Side-chain substitutions in a minibinder against a Chitinophaga HTH LytTR-type domain-containing protein

Target sequence: MMDDFLFVKQSNGLFTKVDSRGIVLVEARGGCSKIVTTGGHYLVNSTLGELEGILPEIHFCRVNRSCLVGIGHISGFTVESIFILDKEVALTKAYAEKFFERVKVVF

Starting minibinder, 88 residues: SRQIERNIKTIEDAIIAEREDEDDREVVREYFAKLNTPEKRESFWKMMQKSGPKVKLRGASGVVEVTEMGALFLNVFIRRLIRERRAQ

The site on the target, an HTH LytTR-type domain-containing protein from Chitinophaga, was a hydrophobic patch formed by its Phe77, Val79, Phe100, Val105 and Phe107, bordered by its charged Glu80, Lys93, Glu97 and Glu101. The binder met it mainly through helix 4. All structures and binding outcomes here were predicted by computation, and none came from an assay.

Each variant was built on, and compared with, the best design so far, called the working design. Below, target residues are marked as such, and all others belong to the binder.

1. The Met69Gln+Phe73Leu variant was predicted to bind more weakly than the starting design. Met69 had rested on target Val79, Leu91, Lys93 and Ala96, and Phe73 had reached across the hydrophobic patch. The variant could not be placed reliably, but a more polar residue and a smaller one plausibly covered this surface less well.

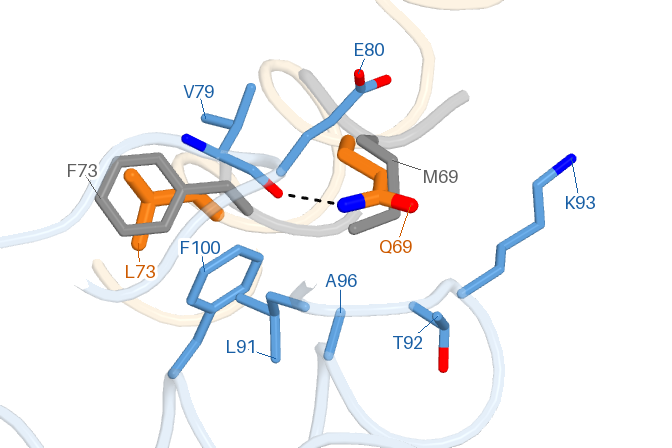
Met69Gln+Phe73Leu near target Val79, Leu91, Lys93 and Phe100, with old side chains in gray, new ones in orange and target residues in blue. The close-ups each come from a single predicted structure, whose polar contacts are dashed; a bond that most other predictions lack is treated as absent in the text.

2. Following Phe73Ser+Arg80Pro, the modelled complex was far less stable, and no dependable binding geometry emerged. Serine offered little to replace the Phe73 ring. Arg80 had only grazed the target, but proline there may have disrupted helix 4.

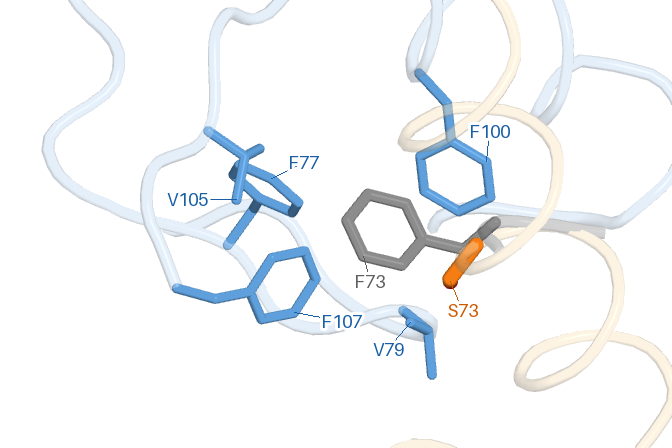
Phe73Ser, overlaid on the earlier design's pose, with target Phe77, Val79, Phe100, Val105 and Phe107.

3. Phe77Tyr+Arg80Leu had essentially no effect on predicted binding and was not kept. Tyr77 retained the contact with target Phe107, lay against target Val105 and hydrogen-bonded to that valine's backbone. Leu80, like the arginine, stayed peripheral. The added hydrogen bond may merely have repaid the cost of desolvating the hydroxyl.

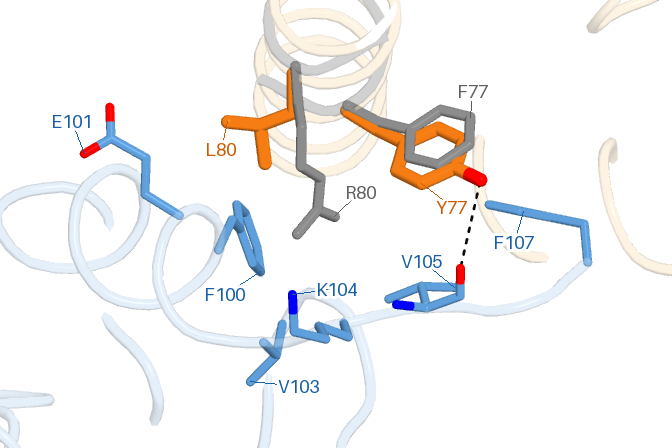
Phe77Tyr+Arg80Leu beside target Phe100, Glu101, Val105 and Phe107.

4. With Met47Tyr+Arg79His, the computed interaction suffered. Met47, in helix 3, had touched target Phe107, and Arg79 had formed salt bridges with target Glu97 and Glu101. A shorter, mostly neutral histidine or a bulkier tyrosine could have been responsible, but the variant's placement was too uncertain to tell.

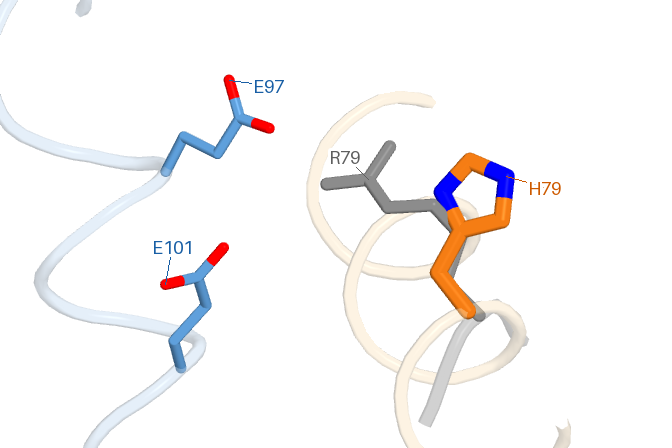
Arg79His with target Glu97 and Glu101.

5. The Tyr31Phe+Met69Asn variant was predicted to engage the target more strongly, and it became the working design. Phe31, in helix 2, kept the tyrosine's contact with target Phe107. Asn69 exchanged some of methionine's packing for hydrogen bonds to target Glu80 and the backbone of target Val79 and Leu91. Elsewhere, Ser51 lost a hydrogen bond to target Glu80, and Leu72 its contact with target Glu97. A short amide seemed well suited to the target's loop backbone, though the two substitutions were not separated.

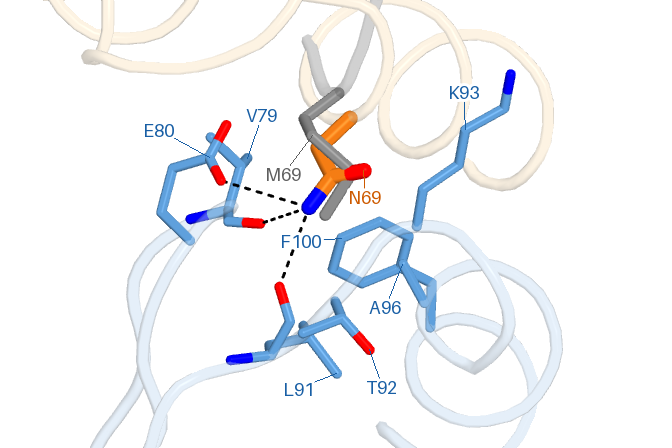
Met69Asn among target Val79, Glu80, Leu91 and Lys93.

6. Once Phe77Trp+Arg79Ser was introduced, the design became a weaker binder in the prediction. Trp77 met target Val105 and Phe107 just as phenylalanine had, whereas Ser79 gave up the salt bridge to target Glu97. The larger ring apparently offered nothing to offset that loss.

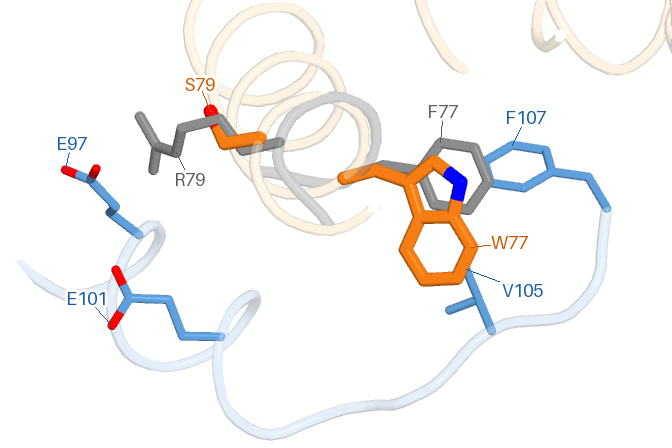
Phe77Trp+Arg79Ser with target Glu97, Glu101, Val105 and Phe107.

7. The Phe73Ile+Val76Asn variant was expected to bind far more weakly than the working design, and it found no convincing position on the target. Isoleucine removed the ring from the hydrophobic patch, while asparagine put a polar group where Val76 had met target Phe100 and Glu101. Either could have undermined the packing of helix 4.

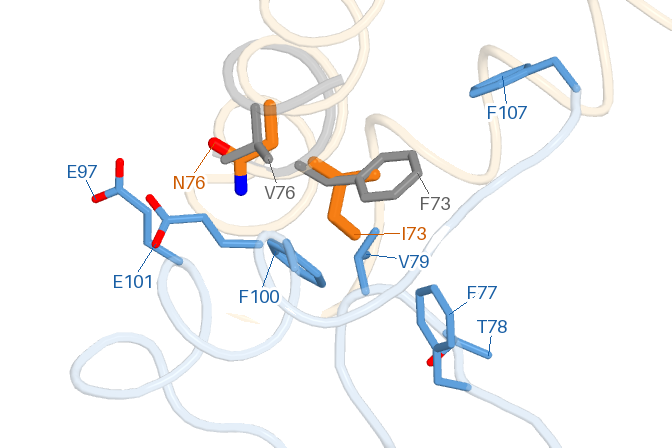
Phe73Ile+Val76Asn, overlaid on the earlier design's pose, with target Phe77, Val79, Phe100 and Glu101.

8. After Phe31Leu+Gly70Val, the computed complex was much less stable, leaving no trustworthy view of the new contacts. Gly70, in helix 4, had just brushed target Val79, so there may have been no room for a branched side chain. Leu31 may also have matched target Phe107 less well than a ring did.

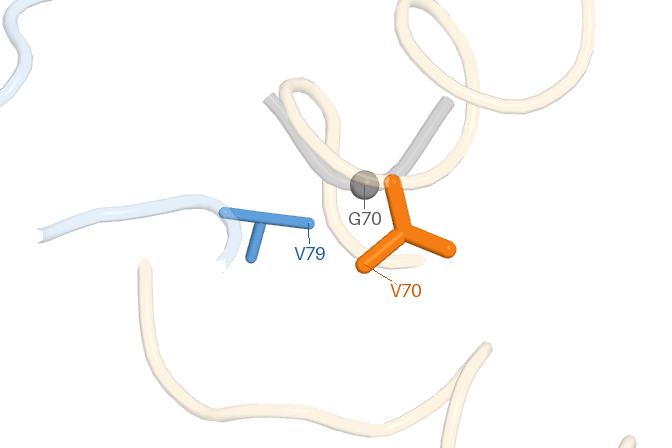
Gly70Val next to target Val79.

9. Lys50Gly+Thr67Ser was strongly favorable for predicted binding, and both substitutions joined the working design. Gly50 gave up the lysine's packing on target Thr78 and Val79, but its loop neighbors Ser51 and Gly52 gained backbone hydrogen bonds to target Glu80. Ser67, in strand 2, also bonded to that glutamate, which threonine had scarcely reached, while Asn69 let go of it. Glycine's flexibility may have allowed the loop to settle around the carboxylate.

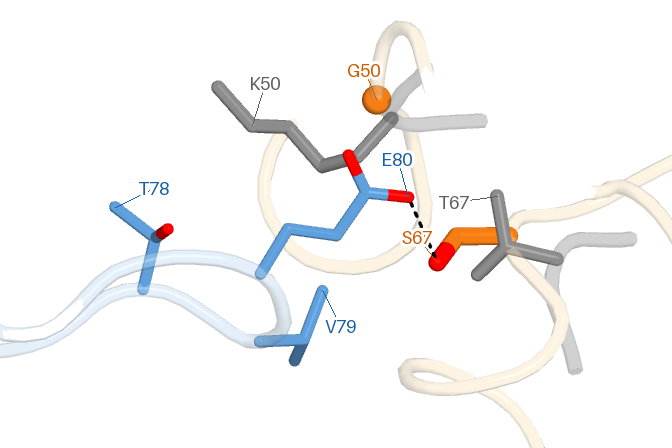
Lys50Gly+Thr67Ser with target Thr78, Val79 and Glu80.

10. With Phe31Asn+Gly52Arg, the modelled interaction suffered badly. Asn31 no longer held target Phe107, and Arg52 lacked the glycine's backbone bond to target Glu80. Ser67 lost its bond to that glutamate too, although Ser51 gained one. Hydrophobic and polar contacts were thus lost together.

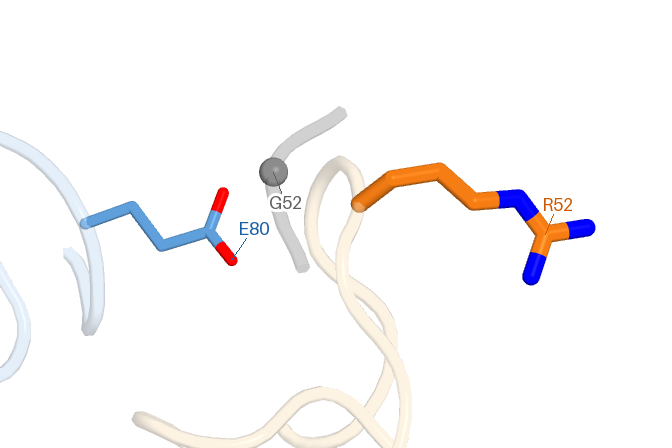
Gly52Arg beside target Glu80.

11. The Gly70Asn+Phe73Leu variant was computed to engage the target far less strongly, with no well-defined arrangement of the two chains. It again added a side chain near target Val79 and took the ring from position 73, so crowding and lost aromatic packing were both plausible causes.

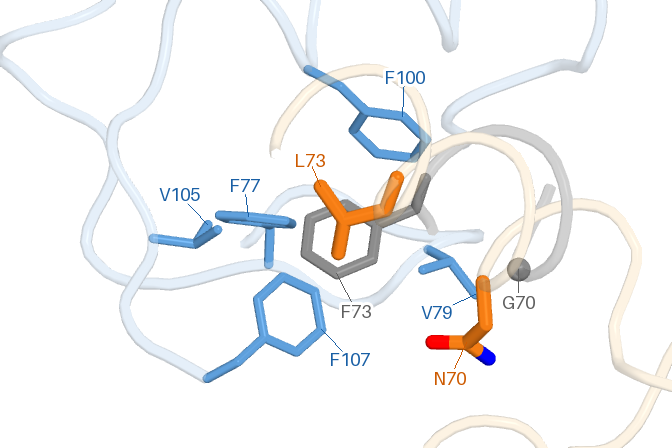
Gly70Asn+Phe73Leu with target Phe77, Val79, Phe100 and Phe107.

12. With Phe73Trp+Val76Phe in place, the design became a much weaker predicted binder. Trp73 kept most of the patch but lost target Phe77, and Phe76 lost the valine's contact with target Phe100. Phe44 newly touched target Phe107. The larger rings probably prevented helix 4 from seating closely.

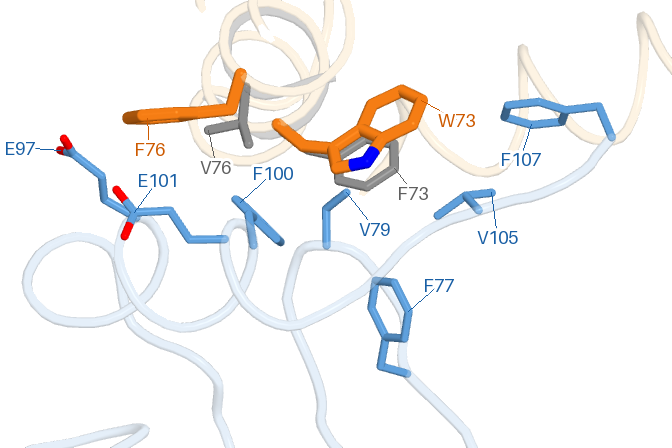
Phe73Trp+Val76Phe with target Phe77, Glu97, Phe100, Glu101 and Phe107.

13. The Gly52Phe+Asn69Leu variant was predicted to show weaker binding than the working design. Phe52 lost the backbone bond to target Glu80, though Ser51 added a bond there. Leu69 lay against target Val79, Glu80 and Lys93 but could not reproduce asparagine's bonds to the target backbone. Packing seemed a poor exchange for hydrogen bonds at this edge.

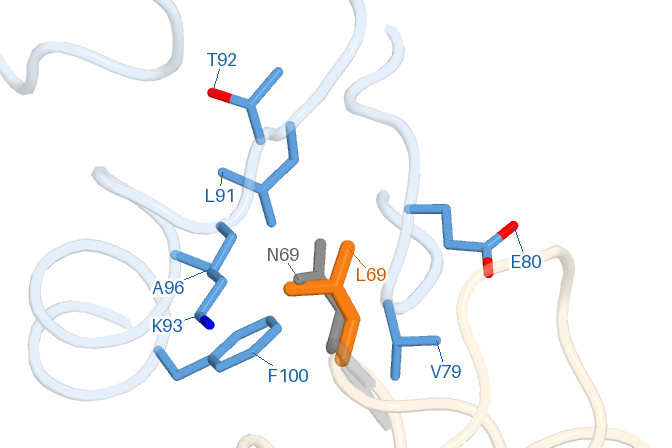
Asn69Leu among target Val79, Glu80, Leu91 and Lys93.

14. Following Phe73Asn+Phe77Ile, the predicted complex was far less stable. Of the whole patch, Asn73 reached only target Phe100, and Ile77 kept target Phe107 but lost target Val105. Ser67 also released target Glu80. Leu35, Lys40 and Phe44 came against target Phe107, apparently without making up for the missing rings.

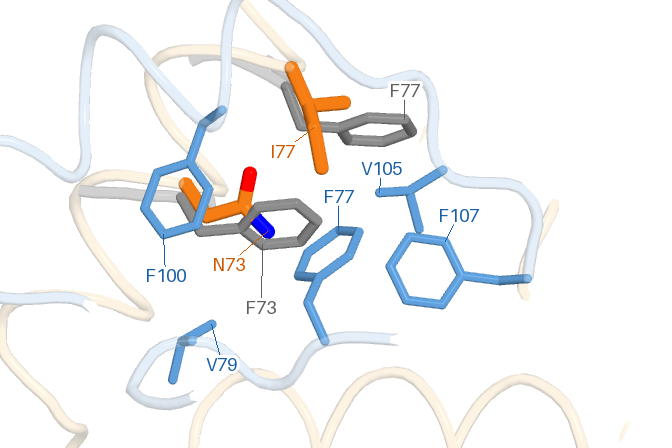
Phe73Asn+Phe77Ile with target Phe77, Val79, Phe100, Val105 and Phe107.

15. Phe44Ile+Arg79Trp was about neutral for computed binding and was not carried forward. Ile44, in helix 3, settled against target Phe107, which phenylalanine had only skimmed, while Trp79 lost the salt bridge to target Glu97 and made no lasting contact. Either the changes cancelled or that salt bridge mattered little.

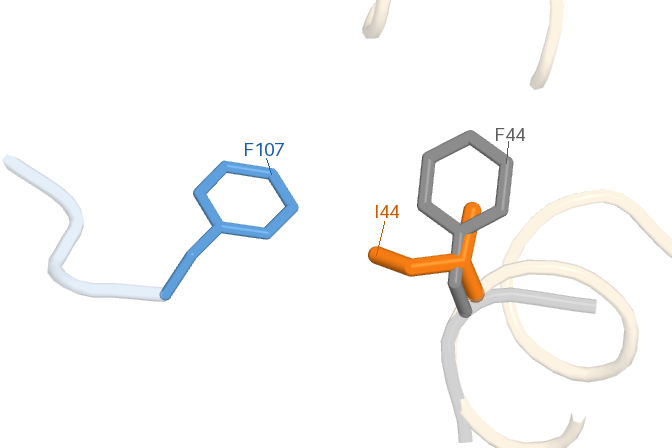
Phe44Ile beside target Phe107.

16. With Asn69His+Leu72Ala, the predicted interaction suffered greatly. His69 still bonded to the backbone of target Leu91, but no longer to that of target Val79. Ala72 hardly reached target Phe100, on which leucine had rested. The links from Ser67 to target Glu80 and from Arg79 to target Glu97 also disappeared, while Ser51 gained a bond to target Glu80, suggesting a broader shift.

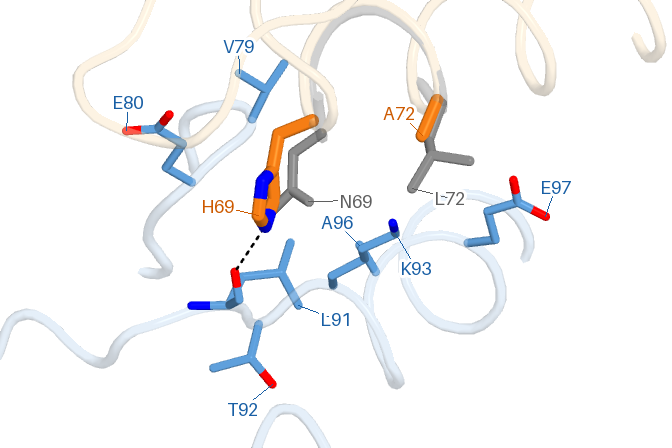
Asn69His+Leu72Ala with target Val79, Glu80, Leu91, Lys93 and Glu97.

17. The Glu68Asn+Phe77Asn variant engaged the target less strongly in the model. Asn68 still touched target Lys93 but lacked the charge for a salt bridge. Asn77 lost target Phe107 and only grazed target Val105. New contacts from Leu35 and Phe44 to target Phe107, and from Met47 to target Val79, seemed insufficient compensation.

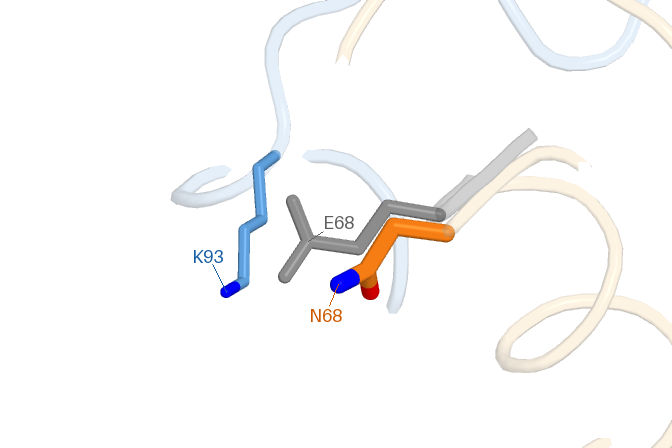
Glu68Asn facing target Lys93.

18. Once Glu68Gln+Phe73Tyr was introduced, predicted binding became far weaker. Gln68 remained against target Lys93 without the salt bridge. Tyr73 lost contact with target Phe77, and the binder's own Phe77 lost target Val105. The added hydroxyl may have fitted poorly in such nonpolar surroundings.

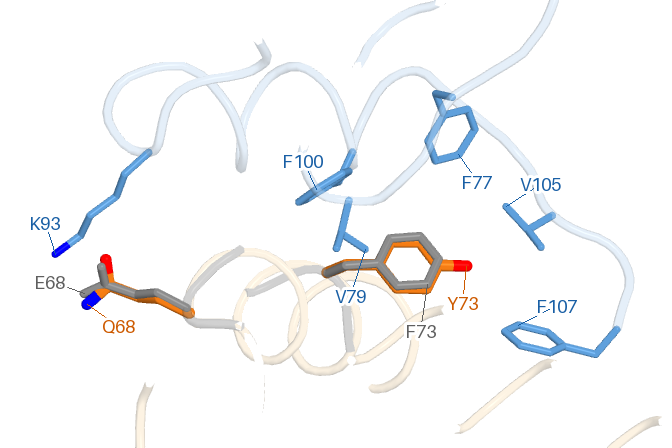
Glu68Gln+Phe73Tyr with target Phe77, Lys93, Phe100 and Val105.

19. The Gly50Lys+Phe73Tyr variant was expected to bind much more weakly than the working design. Lys50 returned to target Thr78 and Val79, and Asn69 regained target Glu80, but Ser51 and Gly52 lost their backbone bonds to that glutamate. This supported a role for Gly50 in shaping the loop, although Tyr73, which again missed target Phe77, may have shared the blame.

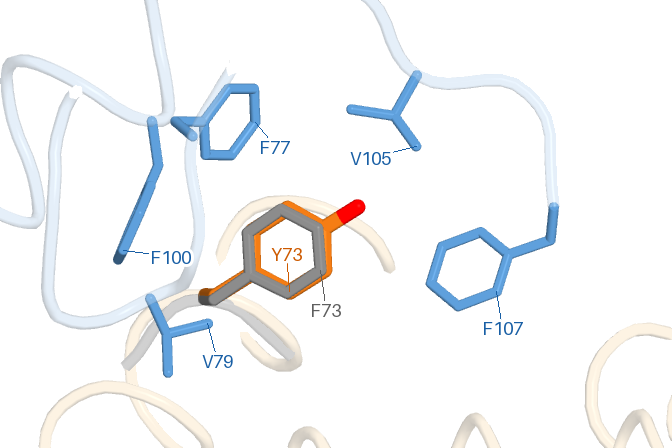
Phe73Tyr with target Phe77, Val79, Phe100, Val105 and Phe107.

The best design overall was variant 9, carrying Tyr31Phe+Lys50Gly+Thr67Ser+Met69Asn. It was predicted to bind far better than the starting design, and its interface was modelled with confidence.

Final sequence: SRQIERNIKTIEDAIIAEREDEDDREVVREFFAKLNTPEKRESFWKMMQGSGPKVKLRGASGVVEVSENGALFLNVFIRRLIRERRAQ

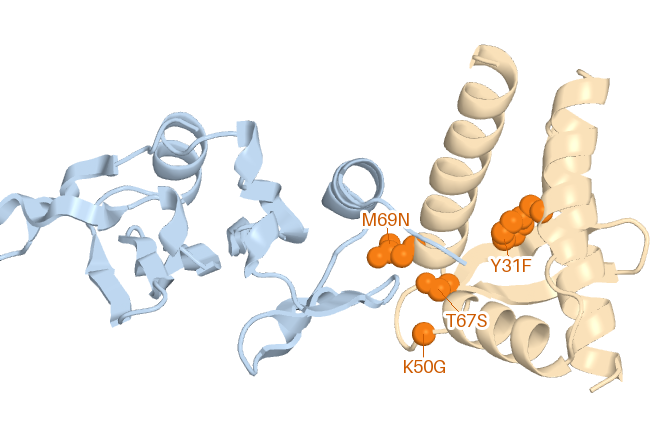
The whole final complex, with the target in pale blue, the binder in pale orange and the side chains that differ from the start as orange spheres.

Because substitutions came in pairs, the preferences of single positions remained inferences. On the hydrophobic patch, the predictions favored a closely fitted helix 4 centered on Phe73: every variant that replaced it fared worse, whether with a smaller, larger or more polar residue. Around it they favored medium-sized aliphatic residues, Leu72 and Val76, against target Phe100, phenylalanine or tyrosine at position 77 against target Val105 and Phe107, and a ring at position 31, alongside Met47, on target Phe107.

At the polar edge, the predictions favored Asn69 bonding to the backbone of target Val79 and Leu91, Ser67 and the Gly50, Ser51, Gly52 loop surrounding target Glu80, and an acidic Glu68 opposite target Lys93. Arg79 paired with target Glu97 but was dispensable in one combination. The predictions argued against side chains at the glycine positions 50, 52 and 70, proline within helix 4, and polar or oversized replacements on the hydrophobic face.